Side-chain edits in a nanobody designed against bacterial dUTP diphosphatase

The target, bacterial dUTP diphosphatase: MTEDAPVLRVKRLRPGARLPTRATEGAAGLDLYACLDGDLTLGPDPVLVPTGIAIELPPGYEAQVRPRSGLSAQGVAVAFGTIDADYRGEVLVTMYTVGTRPPHTVHHGDRIAQLVVARVESPLVQEADELSSTARGPGGHGSTGR

The starting nanobody, numbered sequentially rather than by an antibody scheme: AVQLQASGGGFVQPGGSLRLSCAASGFTSGITAMGWFRQAPGKEREFVSYILWRTGSTYYEDSVKGRFTISRDNSKNTVYLQMNSLRAEDTATYYCAANTGFHFLFKPSDYDYWGQGTQVTVSS

Predicted complex (target, then binder):
């Protein structure tokens, strides 16, 4: 059963914002949509493109802003970003064109990136003088511990 | 490097208004957003507002929404914070900040460059 699936809560910050959507049931990410008052032309200098939404992640989860392959093929870059569970600001997508590619125009409602929600651990960091050894098979590896 | 100079603080009675300015200089072509933060004595620096550089899109912390307005003048590389209907709880040192890369804009750690603070005191 999937009763333990995390819930992503989404708040619309402005009229015209679209909720993230999953294109197919098996898709890894949710589409993110631009929320603009007018067209925005991208060049090589980075631009923060607003989505008009804020999200709430359950504890122990992060969200990642990732590029879409179709835009990447057109030479439009999306910077990866990690959204921590306590972030309540607007989801913003950093976009620019790469190389000698022509300018790219983003319209309101365009799919500009994808949002991937994933579990993440918050380990305590401990300095160690030695690290433990590992064995891949019987008798195969020695210890690296001290 | 980006240098930021905040100004416009002062002493004002409750219900009054102030306008803060933040002038950016240096390598300003990389600025993607600018924001305002504030810090009351004994408290952590907290988010107030931001403006996206290319689109002019704005965002406000709930307690200031409707009272504060952030704006920009790209010809002067300057951001303003118009503060109306000021209350005693708005008393703080106000800082402007600039983002020049991929970051989210809510936490102080999301901003790469910081101006010196300007004091706002709201008291009868």

Every structure and binding change described here is a computational prediction, and none is an experimental observation.

Trial 1. For Thr32 to Tyr, in the binder's CDR1, the model expects binding to fall relative to the starting design. Threonine rests against the target's Pro46 and Leu48, whereas the tyrosine variant cannot be placed on the target with confidence. A plausible reading is that the long, rigid aromatic side chain does not fit this spot. Thr32 stays.

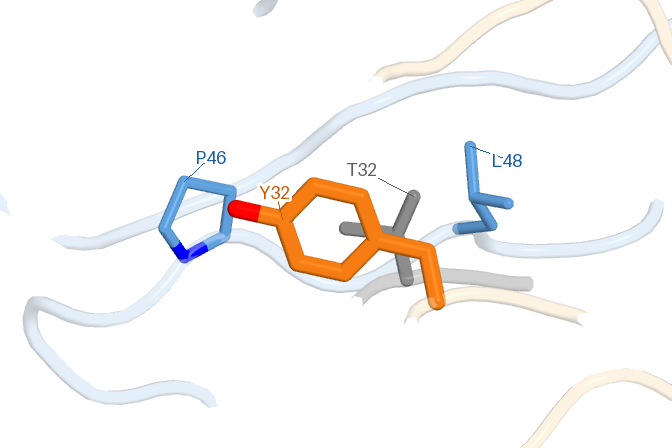
Thr32 to Tyr beside target Pro46 and Leu48, with the old side chain in gray, the new one in orange and target residues in blue. Each close-up shows one of several predicted models, with close polar atoms joined by dashes; only those that persist from model to model count as bonds in the text.

Trial 2. Once Arg54 to Trp is made in CDR2, the binder is predicted to hold the target more loosely. Arginine lies along target Leu40 and Val47 and hydrogen-bonds to the backbone of target Thr41. No reliable pose emerges with tryptophan, whose bulky rings may be unable to follow the path of a flexible chain. The edit is dropped.

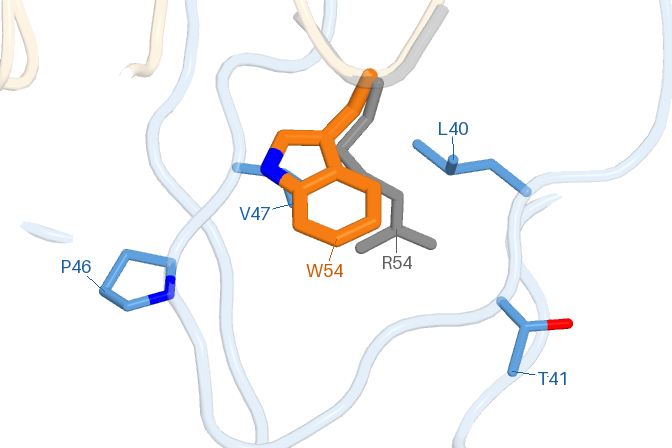
Arg54 to Trp, with target Leu40, Thr41, Pro46 and Val47.

Trial 3. Applied to this binder, Ser57 to Thr in CDR2 is predicted to benefit binding. Serine hydrogen-bonds to target Arg14, while threonine instead sits against target Pro50. The extra methyl group probably supplies nonpolar contact worth more than a hydrogen bond for which water competes. This variant becomes the running best.

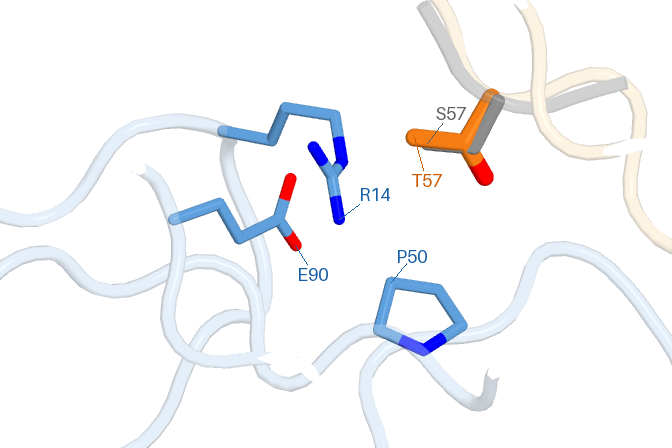
Ser57 to Thr, with target Arg14, Pro50 and Glu90.

Trial 4. Next to the running best, the Tyr50 to Leu variant is expected to bind about equally well. This CDR2 tyrosine hydrogen-bonds to target Glu90 in the starting design, but now only grazes Glu90 and Leu92. Leucine makes no lasting contact. Meanwhile, binder Tyr59 gains packing and a hydrogen bond with target Glu90, and binder Thr57 leaves target Pro50, changes that may cancel. Tyr50 stays.

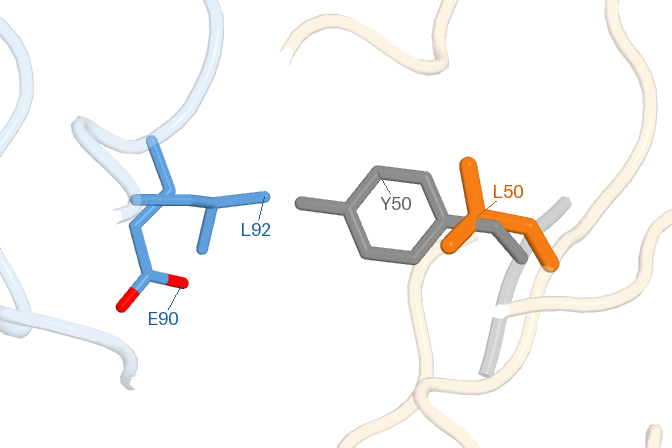
Tyr50 to Leu, with target Glu90 and Leu92.

Trial 5. The short version for Arg54 to Lys in CDR2: likely no change in predicted binding. Lysine keeps the contact with target Val47 but gives up target Leu40 and the hydrogen bond to the Thr41 backbone. This suggests that a flexible, positively charged chain is enough here, even without arginine's full set of contacts. The running best keeps Arg54.

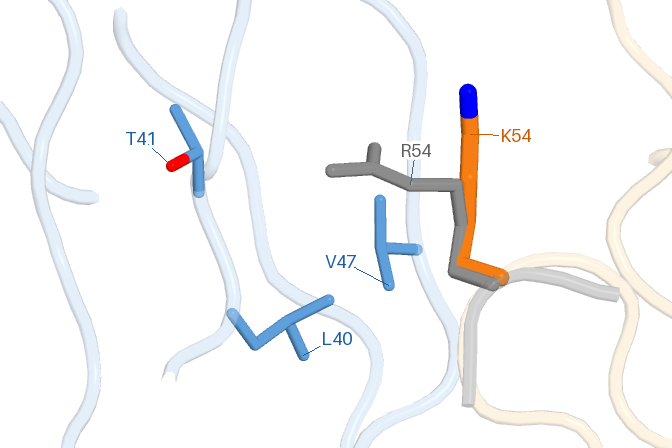
Arg54 to Lys, with target Leu40, Thr41 and Val47.

Trial 6. For Ala33 to Pro in CDR1 together with Phe106 to Arg in CDR3, the model expects binding to fall sharply. Alanine only brushes target Leu48, while phenylalanine covers target Tyr87 and Gly89. The variant has no dependable pose. Proline could distort the backbone, and arginine puts a charge where a nonpolar ring sat, but their effects cannot be separated. Neither is kept.

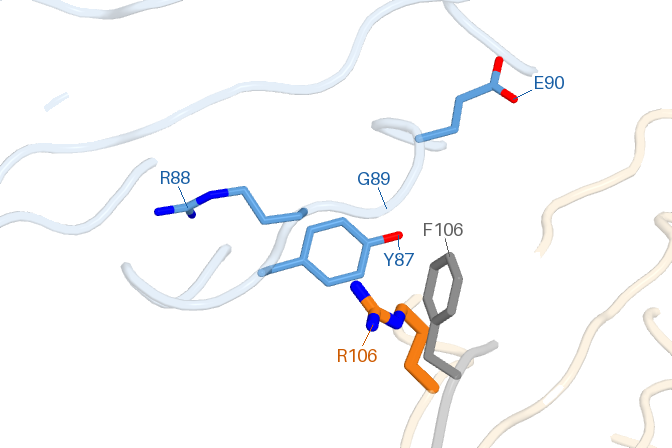
Phe106 to Arg, with target Tyr87, Arg88, Gly89 and Glu90.

Trial 7. With Gly30 to Asn in CDR1, the binder is predicted to bind much as before. Neither residue makes steady contact with the target, so the added amide probably has little to act on. Binder His103 picks up a contact with target Val65, to no evident advantage. Gly30 stays.

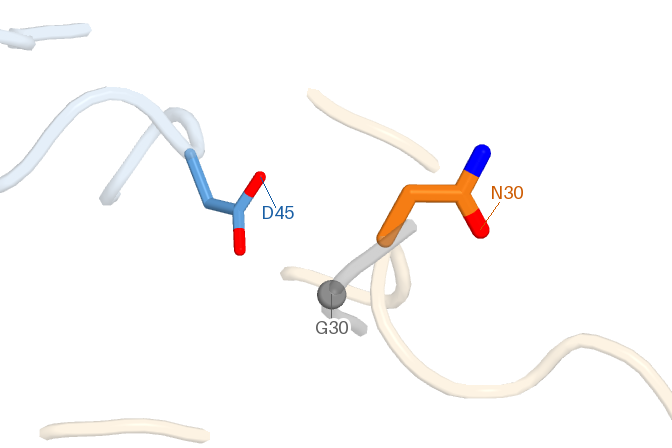
Gly30 to Asn, with target Asp45.

Trial 8. Applied to this binder, Tyr111 to Ala in CDR3 is predicted to be severely detrimental to binding. The tyrosine has no steady contact with the target, yet without it the model cannot settle on a pose. Contacts do not explain this result. One possibility is that the ring supports the shape of CDR3 from within the nanobody. Tyr111 is retained.

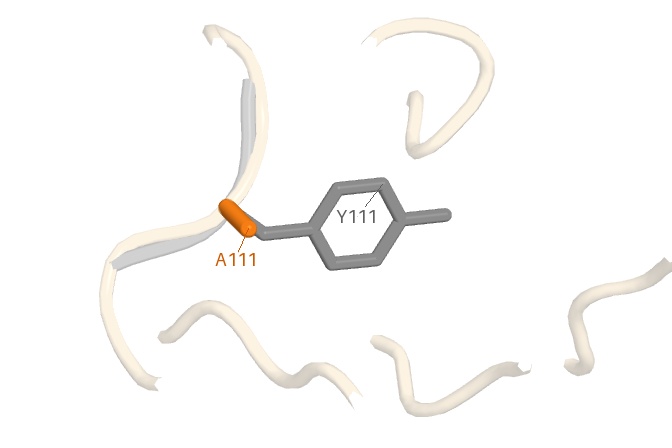
Tyr111 to Ala, with the old binder laid onto the new pose and no target residue near enough to draw.

Trial 9. Next to the running best, the Leu52 to Asp variant is expected to bind far worse. This CDR2 leucine nestles among target Leu48, Pro50 and Leu92, and with aspartate the binder's placement becomes uncertain. Burying a carboxylate means stripping away its water, and these nonpolar side chains offer nothing in return, which probably accounts for the loss. Leu52 stays.

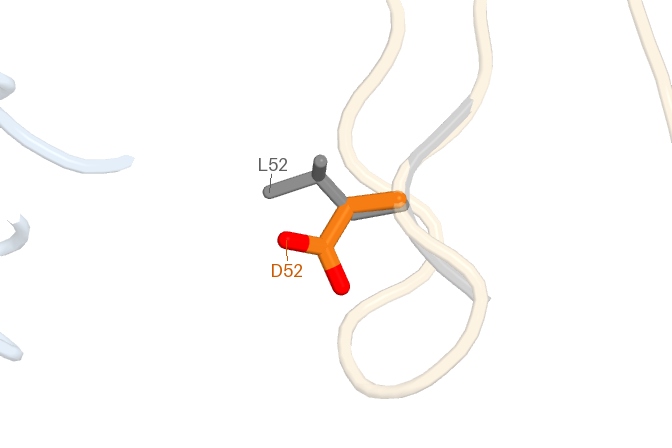
Leu52 to Asp, with the old binder overlaid on the new pose and no target residue within drawing range.

Trial 10. The short version for Leu52 to Lys in CDR2 plus Phe104 to Arg in CDR3: much worse predicted binding. Before the edits, leucine meets target Leu48, Pro50 and Leu92, and phenylalanine meets target Thr82, Ile83 and Tyr87. Afterward there is no trustworthy pose. Both edits replace hydrophobic packing groups with charged ones, so either or both could be responsible. Both are dropped.

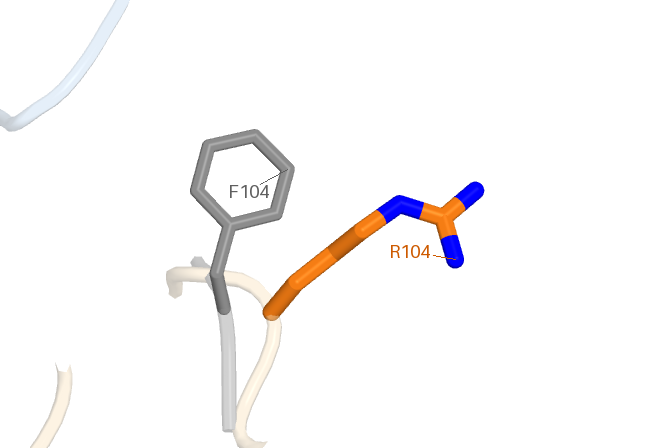
Phe104 to Arg, with the old binder superimposed on the new pose and no target residue close enough to show.

Trial 11. For Thr32 to Leu in CDR1, the model expects binding to rise. In the running best, threonine touches only target Leu48, while leucine reaches Pro46 as well. Read alongside the tyrosine of trial 1, this suggests that the patch rewards a somewhat longer aliphatic chain but not a large aromatic one. Leu32 joins Thr57 in the running best.

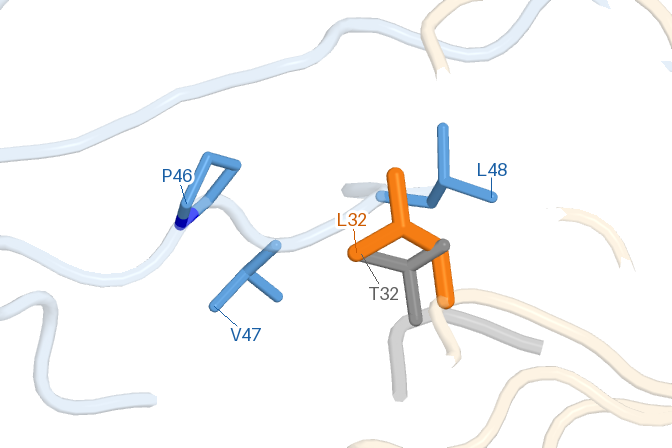
Thr32 to Leu, with target Pro46, Val47 and Leu48.

Trial 12. Once Leu52 to Ile in CDR2 and Phe102 to Val in CDR3 are made, the binder is predicted to bind more loosely. Isoleucine keeps target Leu48 and Pro50 but loses Leu92. Phenylalanine packs against target Ala79 and Thr94, whereas the smaller valine merely skims Leu48 and Thr94. Binder His103 gains contact with target Ala79 and Gly81, apparently too little to offset the thinner packing. Neither edit is kept.

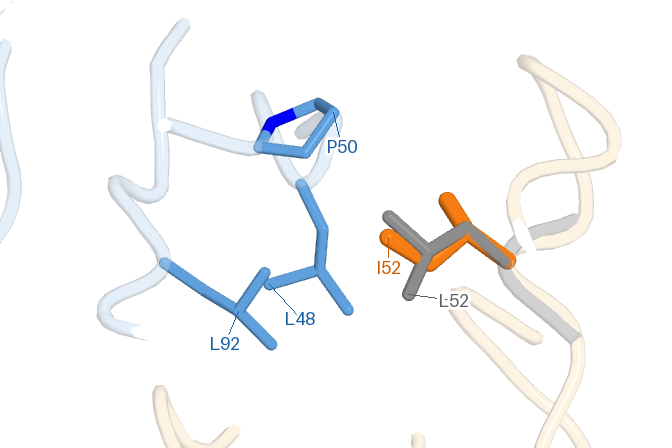
Leu52 to Ile in the double variant, with target Leu48, Pro50 and Leu92.

Trial 13. Applied alone, Leu52 to Ile is predicted to be detrimental to binding. Again the side chain holds target Leu48 and Pro50 and misses Leu92. Isoleucine matches leucine in size but branches nearer the backbone, so shape seems to matter as well as hydrophobicity. This edit could account for the loss in trial 12, leaving the effect of Val102 unresolved. Leu52 stays.

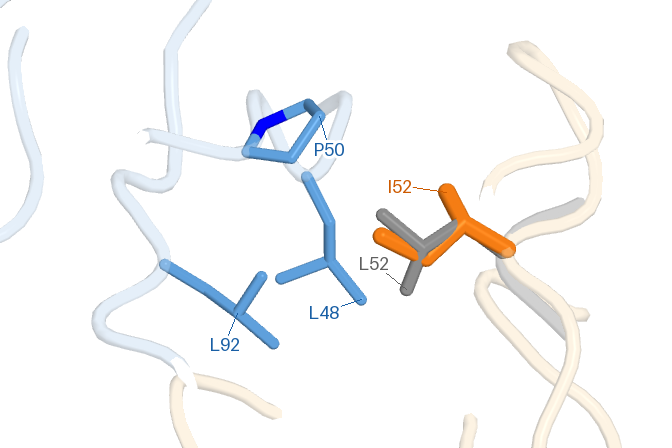
Leu52 to Ile alone, with target Leu48, Pro50 and Leu92.

Trial 14. Next to the running best, the variant with Tyr50 to Ile and Thr55 to Val, both in CDR2, is expected to bind about as well. Isoleucine loses tyrosine's faint contacts with target Glu90 and Leu92, while valine keeps target Leu40 and adds Pro50. Binder Tyr59 trades target Leu13 for packing and a hydrogen bond with Glu90. Binder Arg54 and Thr57 lose target Leu40 and Pro50, respectively. Contacts appear to be redistributed without net gain, and the running best is unchanged.

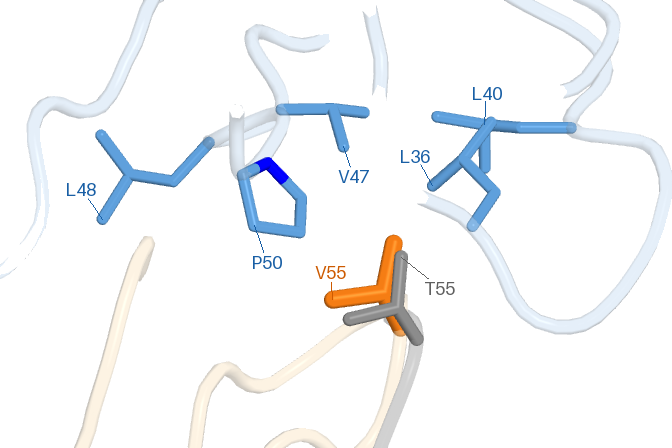
Thr55 to Val, with target Leu36, Leu40, Val47, Leu48 and Pro50.

Trial 15. The short version for Arg54 to Tyr in CDR2 with Phe102 to Trp in CDR3: far weaker binding is expected. Tyrosine retains target Val47 but loses Leu40 and the backbone bond to Thr41. Tryptophan leaves target Ala79 and Thr94 and scarcely reaches Leu48, while binder His103 takes up packing on Ala79 and a hydrogen bond to Thr94. Lysine sheds the same contacts at position 54 without evident cost, so ring bulk there or the change at 102 is the likelier cause. Both edits are dropped.

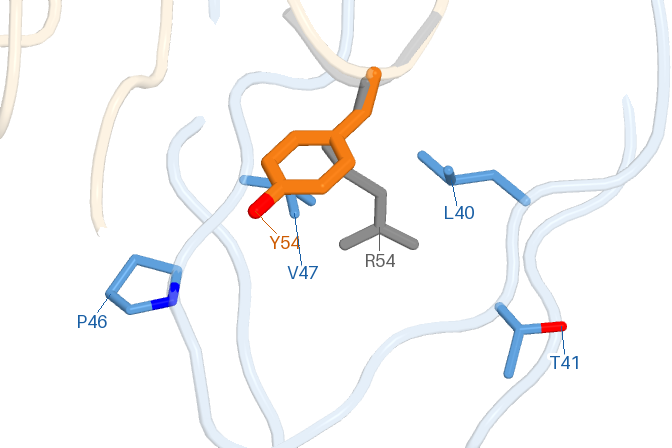
Arg54 to Tyr, with target Leu40, Thr41, Pro46 and Val47.

Trial 16. For Leu52 to Trp in CDR2 with Leu105 to Arg in CDR3, the model expects binding to fall steeply. Both leucines press on target Leu48 and Leu92, and the variant yields no convincing pose. Tryptophan may crowd this shared hydrophobic patch, and arginine may bring an unpaired charge into it. Neither edit is tested alone, and neither is carried forward.

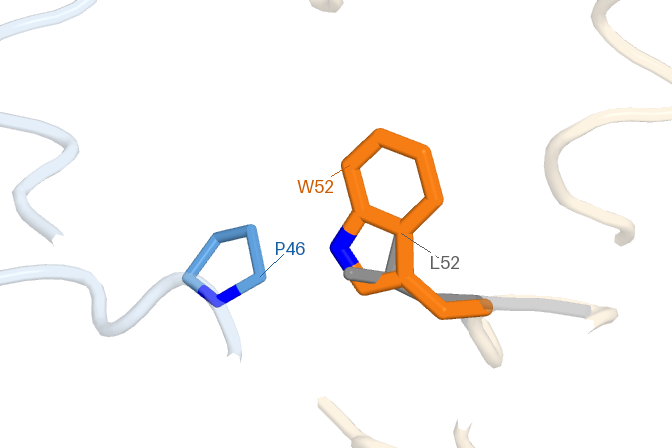
Leu52 to Trp, with target Pro46 and the old binder laid onto the new pose.

Trial 17. With Phe104 to Tyr and Phe106 to Leu, both in CDR3, the binder is predicted to hold the target more tightly. Phe104 packs against target Ile83 and Tyr87. Tyrosine keeps these, adds Thr82, and hydrogen-bonds to the target backbone at Thr82, Ile83 and Asp84. Binder Leu106 touches target Tyr87 and Gly89, where the running best's phenylalanine touches only Tyr87. Binder His103 gains contact with target Gly81 and a bond to the Thr82 backbone, while binder Phe102 loses target Thr94. The new hydrogen bonds are a plausible explanation, but the gain belongs to the pair, and both edits are kept.

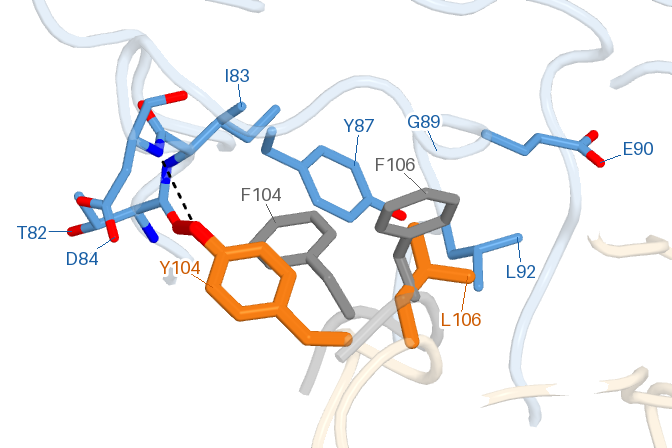
Phe104 to Tyr and Phe106 to Leu, with target residues including Thr82, Ile83, Asp84, Tyr87 and Gly89.

The overall best design is that of trial 17: AVQLQASGGGFVQPGGSLRLSCAASGFTSGILAMGWFRQAPGKEREFVSYILWRTGTTYYEDSVKGRFTISRDNSKNTVYLQMNSLRAEDTATYYCAANTGFHYLLKPSDYDYWGQGTQVTVSS

It carries Thr32 to Leu, Ser57 to Thr, Phe104 to Tyr and Phe106 to Leu. Its predicted binding is far better than that of the starting design, and confidence in its modelled interface is moderate.

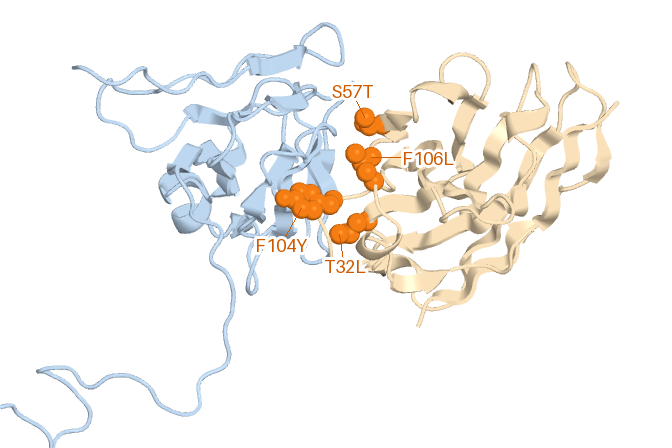
The whole final complex, with the target in pale blue, the binder in pale orange and side chains that differ from the start as orange spheres.

The predictions favor well-fitted aliphatic side chains over the target's hydrophobic patch of Pro46, Leu48, Pro50 and Leu92, which binder Leu32, Leu52 and Leu105 cover between them. Position 52 looks especially particular, since even isoleucine falls short. Beside this patch, they favor threonine over serine at binder position 57, against target Pro50, and a flexible arginine or lysine at 54, against target Val47. Binder Thr55 and Tyr59 complete this side by touching target Leu40 and Leu13, respectively.

In CDR3, the predictions favor Tyr104 paired with Leu106: a ring that can both pack and hydrogen-bond along target Thr82 to Asp84, and a nonpolar neighbour on target Tyr87 and Gly89. Binder positions 30, 50 and 55 tolerate the edits tried without clear gain.

The predictions argue against aspartate at binder position 52, large aromatics at 32 and 54, and trimming Tyr111 to alanine despite its lack of target contact. Arginine at 104, 105 or 106, proline at 33 and replacements for Phe102 also call for caution, although that evidence comes only from paired edits.